Q: The target is a YmaF family protein from Eubacteriales: MYTKPYDCRKQKHVHEITGSTKIFNECDDCHNHRFCTVSGEAIYTNDKRDHFHEVKFHTDFSDEHFHEFCGKTSGAINVGNGKHVHFLKDFTEEEDGHKHEFQVATVIESPIDFKKH

The starting nanobody, numbered sequentially, is: QVQLVESGGGLAQAGGSLRLSCAASGRTSSIILYAWFRQPPGKEREFVAAGDYDMRQTYYADSVKGRFTISRDNAKNTVYLQMNSLKPEDTAVYYCAAYVYYYYDDSDYNVYWGQGTQVTVSS

Predicted complex (target, then binder):
């Protein structure tokens, strides 16, 4: 059936991302943060054989602060049925004298690619 | 930097169950996703199941949904594939894979493979 073979623009898909930072635990300060965001659209590698997504979020407000993050995912990882996810492992930006490490896999792509019949 | 050893394969009857184990060693803190693949006789390797490190998100091939479950033992660095309601078409060499992503390599990840374990399901 039909696809759109000549669309040289960005892919129209994004990935939802939900996660928690690792616990920061020094003295009487023990906490973590949560985040929920949506990636940017696909950015292809120079050889166009893979892609990644930009990610930007701020965490929930917890322990009287929040953290920000700006970065990008790994390349695509196929997980069956023509679907894929991405990885991200990094640190939040510093706030209140510390950072939080986090690691997350995205949800599969959304929306699912349209195929004409 | 990551080593994977599968075990638990063997002979089962149709309708039976097996549980595969994949023990990870080395730099396991960098693993983000585990997967199981299989290679049936005379066919290409095919995806079976995957789960992120915490097993909060799991994915299954349509042919195994509802019958197979991927899980992880937090204490042992061991990933499992519980295979129930086995069918002769599940006969294959099963491979464990671990996906490793580092902070500063934004376009690539490494995949480490085990040596495989044979599963044979008879009628």
């Amino acid at each position: 059936m039909y696809t759109k073979p000549y669309d040289c623009r960005k892919q129209k898909h994004v990935h939802e991302i939900t996660g928690s930072t690792k616990i920061f635990n020094e003295c009487d300060d023990c906490h973590n943060h949560r985040f929920c965001t949506v990636s940017g659209e696909a950015i292809y590698t120079n050889d166009k054989r893979d892609h990644f997504h930009e990610v930007k979020f701020h965490t929930d407000f917890s322990d009287e602060h929040f953290h920000e993050f700006c970065g990008k995912t790994s390349g695509a990882i196929n997980v069956g049925n023509g679907k894929h996810v991405h990885f991200l492992k990094d640190f939040t930006e510093e706030e209140d004298g510390h950072k939080h490490e986090f690691q997350v896999a995205t949800v599969i792509e959304s929306p699912i690619d349209f195929k004409k019949h | 930097q990551v080593q994977l050893v599968e075990s638990g394969g063997g002979l089962a009857q149709a309708g039976g169950s097996l549980r595969l184990s994949c023990a990870a060693s080395g730099r396991t803190s960098s693993i983000i996703l585990y997967a199981w693949f299989r290679q049936p006789p005379g066919k290409e390797r095919e995806f079976v199941a995957a789960g992120d490190y915490d097993m909060r998100q799991t994915y299954y091939a349509d042919s195994v949904k509802g019958r197979f479950t991927i899980s992880r033992d937090n204490a042992k660095n061991t990933v499992y594939l519980q295979m129930n309601s086995l069918k002769p078409e599940d006969t294959a060499v099963y491979y464990c894979a671990a996906y490793v992503y580092y902070y500063y390599d934004d376009s690539d990840y490494n995949v480490y493979w085990g040596q495989g374990t044979q599963v044979t399901v008879s009628s």

A: All structures and effects here are computed predictions, judged at the interface rather than measured.

Q: What do the nanobody mutations Y53->W, Y101->W and Y103->G do? On the target, Y53 grazes Q103, Y101 contacts S74 and F87–K89, and Y103 contacts K89–F91 and hydrogen-bonds to E101.

A: Predicted binding is improved, making this the current lead. W53 hydrogen-bonds to target Q103's backbone, and W101 covers target T73, S74, F87 and L88. The larger rings may offset Y103's lost contacts, though no mutation is isolated.

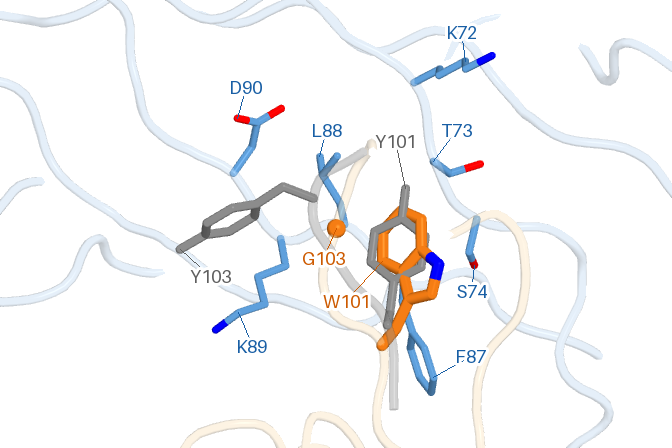
Y101->W and Y103->G near target F87 and K89, with old side chains gray, new ones orange and target residues blue. Dashes in these pictures mark polar contacts in a single prediction; the discussion ignores those that don't recur across predictions.

Q: What about W53->Y, Y99->F, W101->F and N110->D? Besides replacing both tryptophans, this alters Y99, against target I77 and F87, and N110, which lacks steady contact.

A: The candidate is far less likely to bind, by the model. No reliable placement emerges; the smaller rings may contribute.

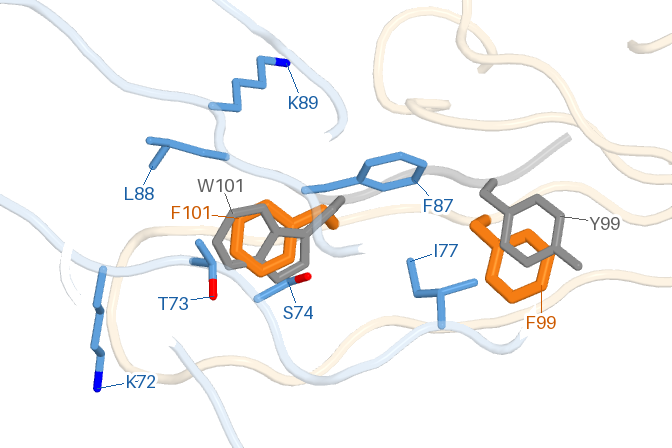
W101->F and Y99->F near target S74, I77 and F87.

Q: And Y59->V? This CDR2 tyrosine lies against target V79, V85 and I108 and hydrogen-bonds to T106's backbone.

A: It is expected to hurt badly, leaving no dependable pose. Valine is hydrophobic but probably too short, and cannot make that bond.

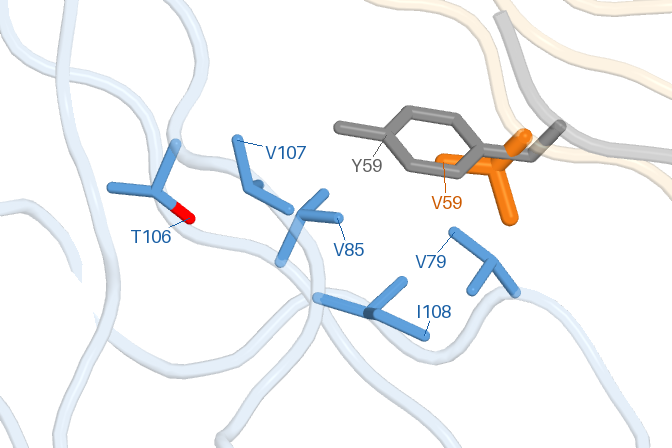
Y59->V near target V79, V85 and T106.

Q: How about D52->Y, Y102->R and Y104->L? D52 brushes target A105, Y102 brushes target K89, and Y104 has no steady partner.

A: Predicted binding is sharply reduced, and the complex becomes uncertain. Tyrosine might crowd position 52, or arginine repel target K89.

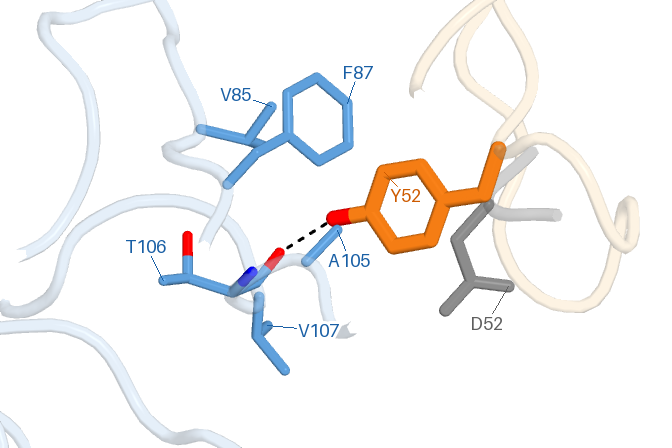
D52->Y near target F87 and A105.

Q: What if that unengaged CDR3 residue changes alone, as Y104->H?

A: This is expected to enhance affinity and becomes the current lead. H104 hydrogen-bonds to target D90, and the binder's R56 to target S20. A compact, polar ring apparently suits this charged edge.

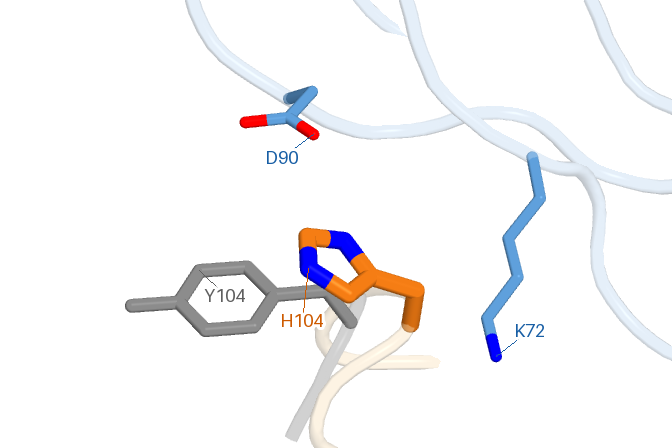
Y104->H near target K72 and D90.

Q: Consider D52->Y, W53->F and G103->R. On the target, D52 grazes V104 and A105, W53 bonds to Q103, and G103 skims K89.

A: Together they are expected to reduce affinity greatly, with no trustworthy pose. Phenylalanine lacks tryptophan's hydrogen-bond donor, and tyrosine at 52 or arginine near target K89 may also interfere.

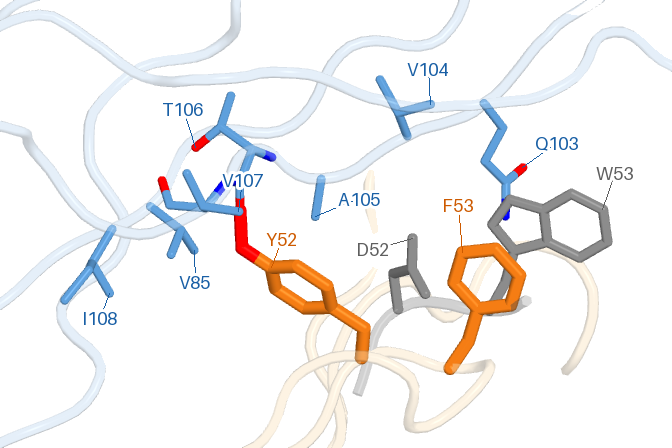
D52->Y and W53->F near target Q103 and A105.

Q: What does Y59->T do at the tyrosine spanning target V79, V85, T106 and I108?

A: Predicted binding is heavily reduced. Threonine retains target V79 and I108 but loses V85 and the bond to T106. As with valine, reach seems to be the problem.

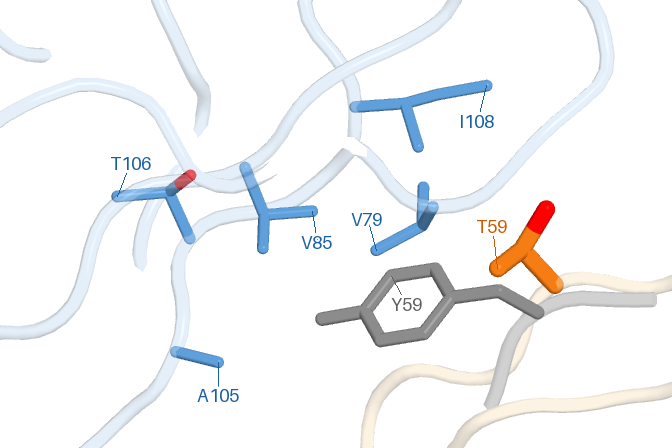
Y59->T near target V79, V85 and I108.

Q: And W53->Y, R56->S, Q57->I and W101->F? On the target, W53 holds Q103, R56 contacts G19 and S20, Q57 brushes T18 and A105–V107, and W101 covers T73, S74 and F87–K89.

A: By the model, this candidate is much less likely to bind. It has no convincing placement, perhaps because several contacts are disturbed at once.

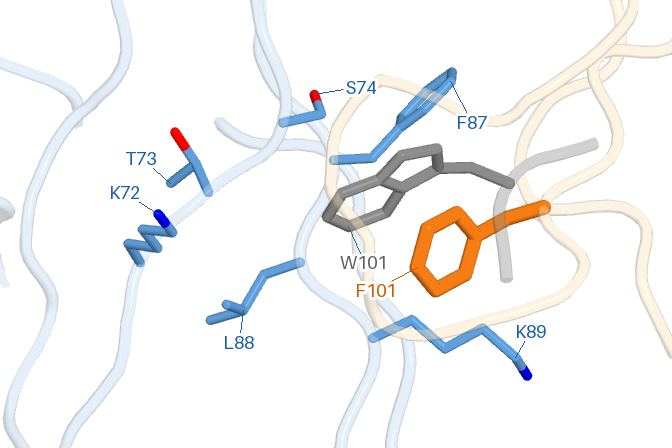
W101->F laid onto the lead's pose near target S74 and F87.

Q: What about S29->T, W53->Y, R56->S and Y99->R? On the target, S29 grazes K22, K89 and Q103, W53 bonds to Q103, R56 bonds to S20, and Y99 meets I77 and F87.

A: The set is expected to hurt severely, and its pose is unresolved. Arginine's charge beside hydrophobic target I77 is one possible cause.

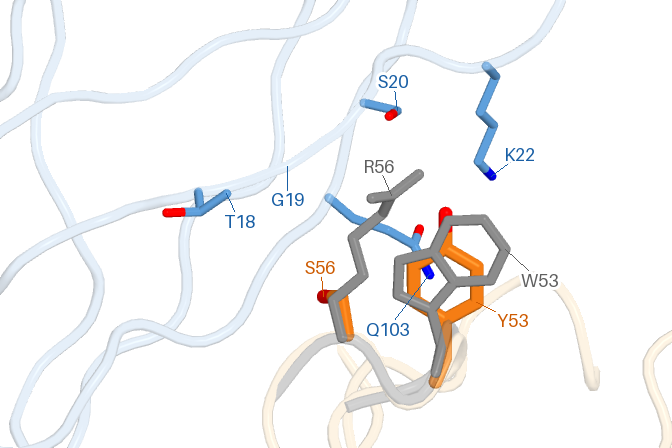
W53->Y and R56->S laid onto the lead's pose near target S20 and Q103.

Q: How do S30->D, Y34->W, D52->L and S107->G fare? Only D52 has even light steady contact, with target V104 and A105.

A: The candidate is more likely to bind, by the model, and becomes the current lead. In a shifted pose, D30 forms a salt bridge with target K89, and L52 meets target F87 and A105. W53 trades its hydrogen bond for contact with target F87 and V104. W34 and G107 remain unengaged. Better hydrophobic and charge matching may outweigh the binder's D108 nearing the like-charged target D50.

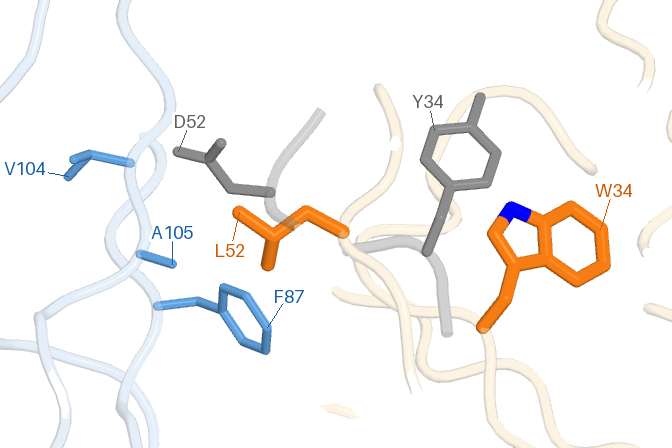
D52->L and Y34->W with target F87, V104 and A105.

Q: And I32->V, L52->I and G103->D? On the target, I32 touches F87, L52 touches F87 and A105, and G103 skims K89.

A: Predicted binding is reduced. V32 keeps target F87, but I52 reaches only A105, and D103 finds no partner. The binder's D108 also loses target S74 and G75. These losses probably outweigh the gains, including a hydrogen bond from the binder's Q57 to target T106.

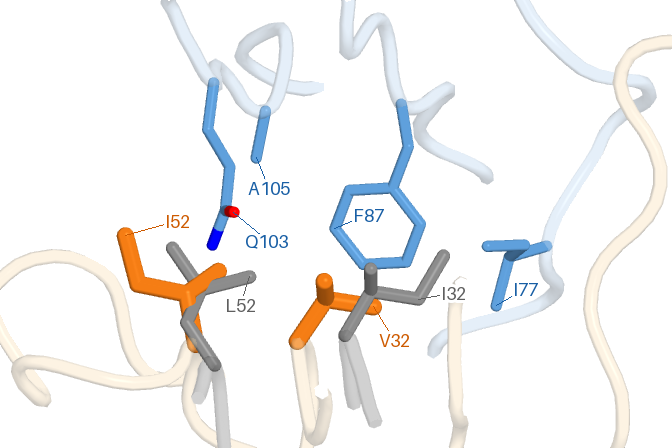
L52->I and I32->V near target F87 and A105.

Q: What about L33->R, W101->Y and Y109->S? On the target, L33 meets F87, W101 covers S74 and F87–K89, and Y109 lines G75–I77, hydrogen-bonding to A76's backbone.

A: They are expected to reduce affinity steeply, and no credible complex emerges. Adding charge to a hydrophobic patch while shrinking two aromatic residues could explain it.

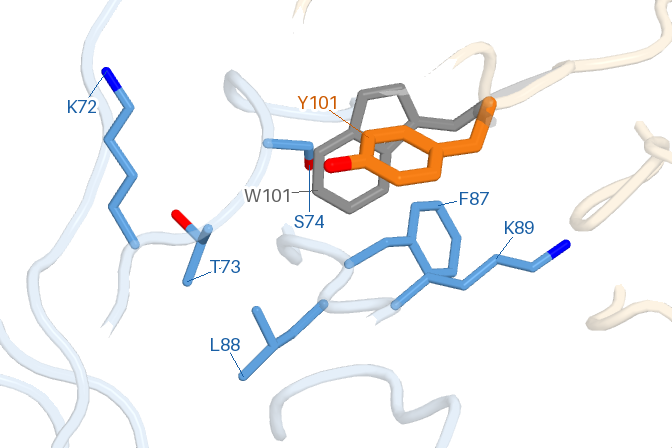
W101->Y laid onto the lead's pose near target S74 and F87.

Q: And L33->V alone, where the CDR1 leucine rests against target F87?

A: It is expected to help, giving a new current lead. V33 contacts target I77 instead, W53 gains target A105, and H104 bonds to target K72's backbone. The D30 salt bridge disappears, as does L52's contact with target F87. The smaller side chain may let the loops settle better.

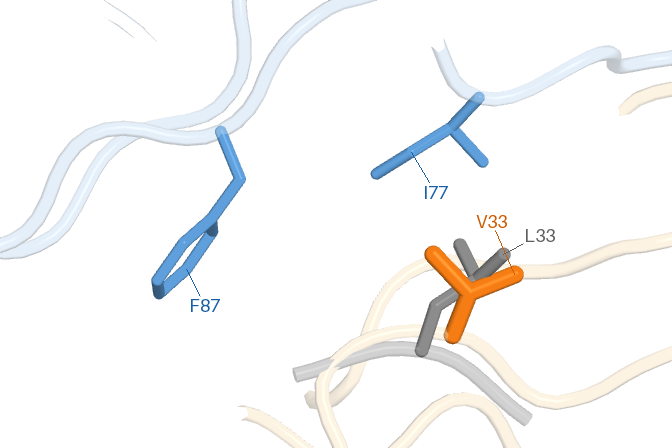
L33->V near target I77 and F87.

Q: Consider W53->Y, Q57->I, W101->F and H104->Y. On the target, W53 covers F87 and Q103–A105, W101 meets S74 and F87, and H104 holds K72 and T73; Q57 is unengaged.

A: Predicted binding is greatly reduced, with no reliable arrangement. Replacing three contacting rings together probably costs too much.

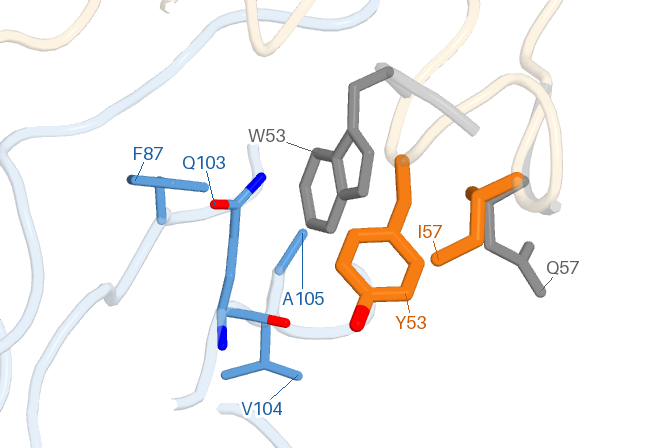
W53->Y and Q57->I laid onto the lead's pose near target Q103–A105.

Q: What if W53->Y, W101->F and H104->Y, at those same contacts, come with V33->L, which replaces the valine touching target I77?

A: This candidate is far less likely to bind, by the model. The pose moves: Y53 only grazes target Q103, Y104 only grazes target F91, and D108 loses target S74 and G75. L33 regains target F87, F101 makes broad contact and the D30 salt bridge returns, apparently without compensating.

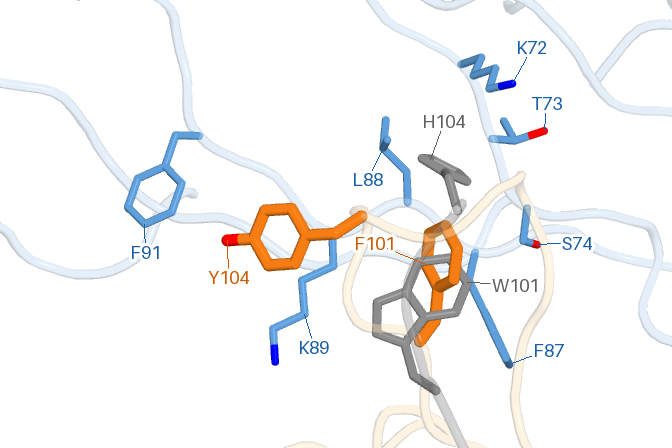
W101->F and H104->Y near target K72, F87 and F91.

Q: And I32->N, at the CDR1 isoleucine against target F87?

A: It is expected to hurt greatly, leaving the pose undetermined. A polar amide probably suits that aromatic ring poorly, whereas valine keeps the contact.

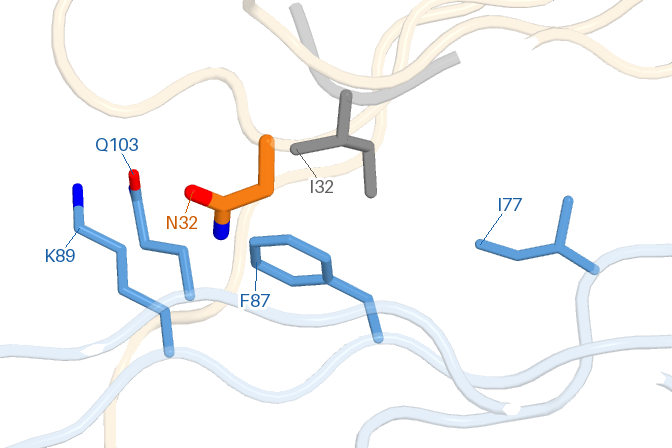
I32->N near target F87.

Q: Which design is best overall?

A: The L33->V lead, with a confidently modelled interface and predicted binding much improved over the start. It carries S30->D, L33->V, Y34->W, D52->L, Y53->W, Y101->W, Y103->G, Y104->H and S107->G: QVQLVESGGGLAQAGGSLRLSCAASGRTSDIIVWAWFRQPPGKEREFVAAGLWDMRQTYYADSVKGRFTISRDNAKNTVYLQMNSLKPEDTAVYYCAAYVWYGHDDGDYNVYWGQGTQVTVSS

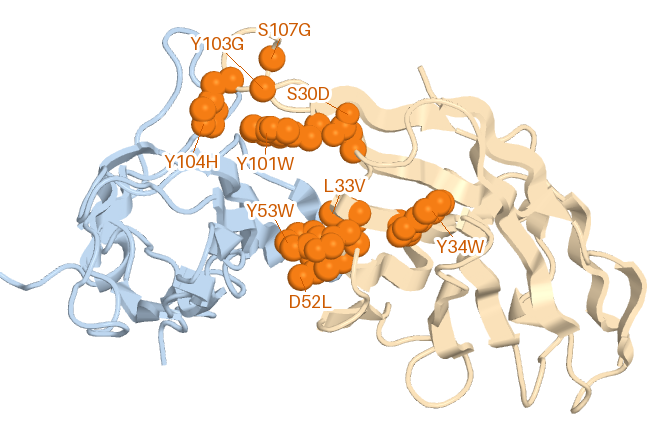
The final complex, target pale blue and binder pale orange, with changed side chains as orange spheres.

Q: What does this target want from a binder?

A: The predictions favor hydrophobic coverage of its strands. The binder's I32, W53 and W101 surround target F87; V33, Y99 and Y109 cover target I77; L52 meets target A105; and F47 and Y59 cover target V79. Hydrogen bonds line the edges, from the binder's H104, D108 and Y109 to the target backbone at K72, G75 and A76, and from its D62 to target N81.

Single mutations give the clearest guidance: keep a long aromatic at binder position 59 and a hydrophobic residue at 32, and prefer valine to leucine at 33 and histidine to tyrosine at 104. Grouped mutations suggest, less firmly, keeping tryptophan at 53 and 101 and leucine at 52, and avoiding arginine beside target I77, F87 or K89.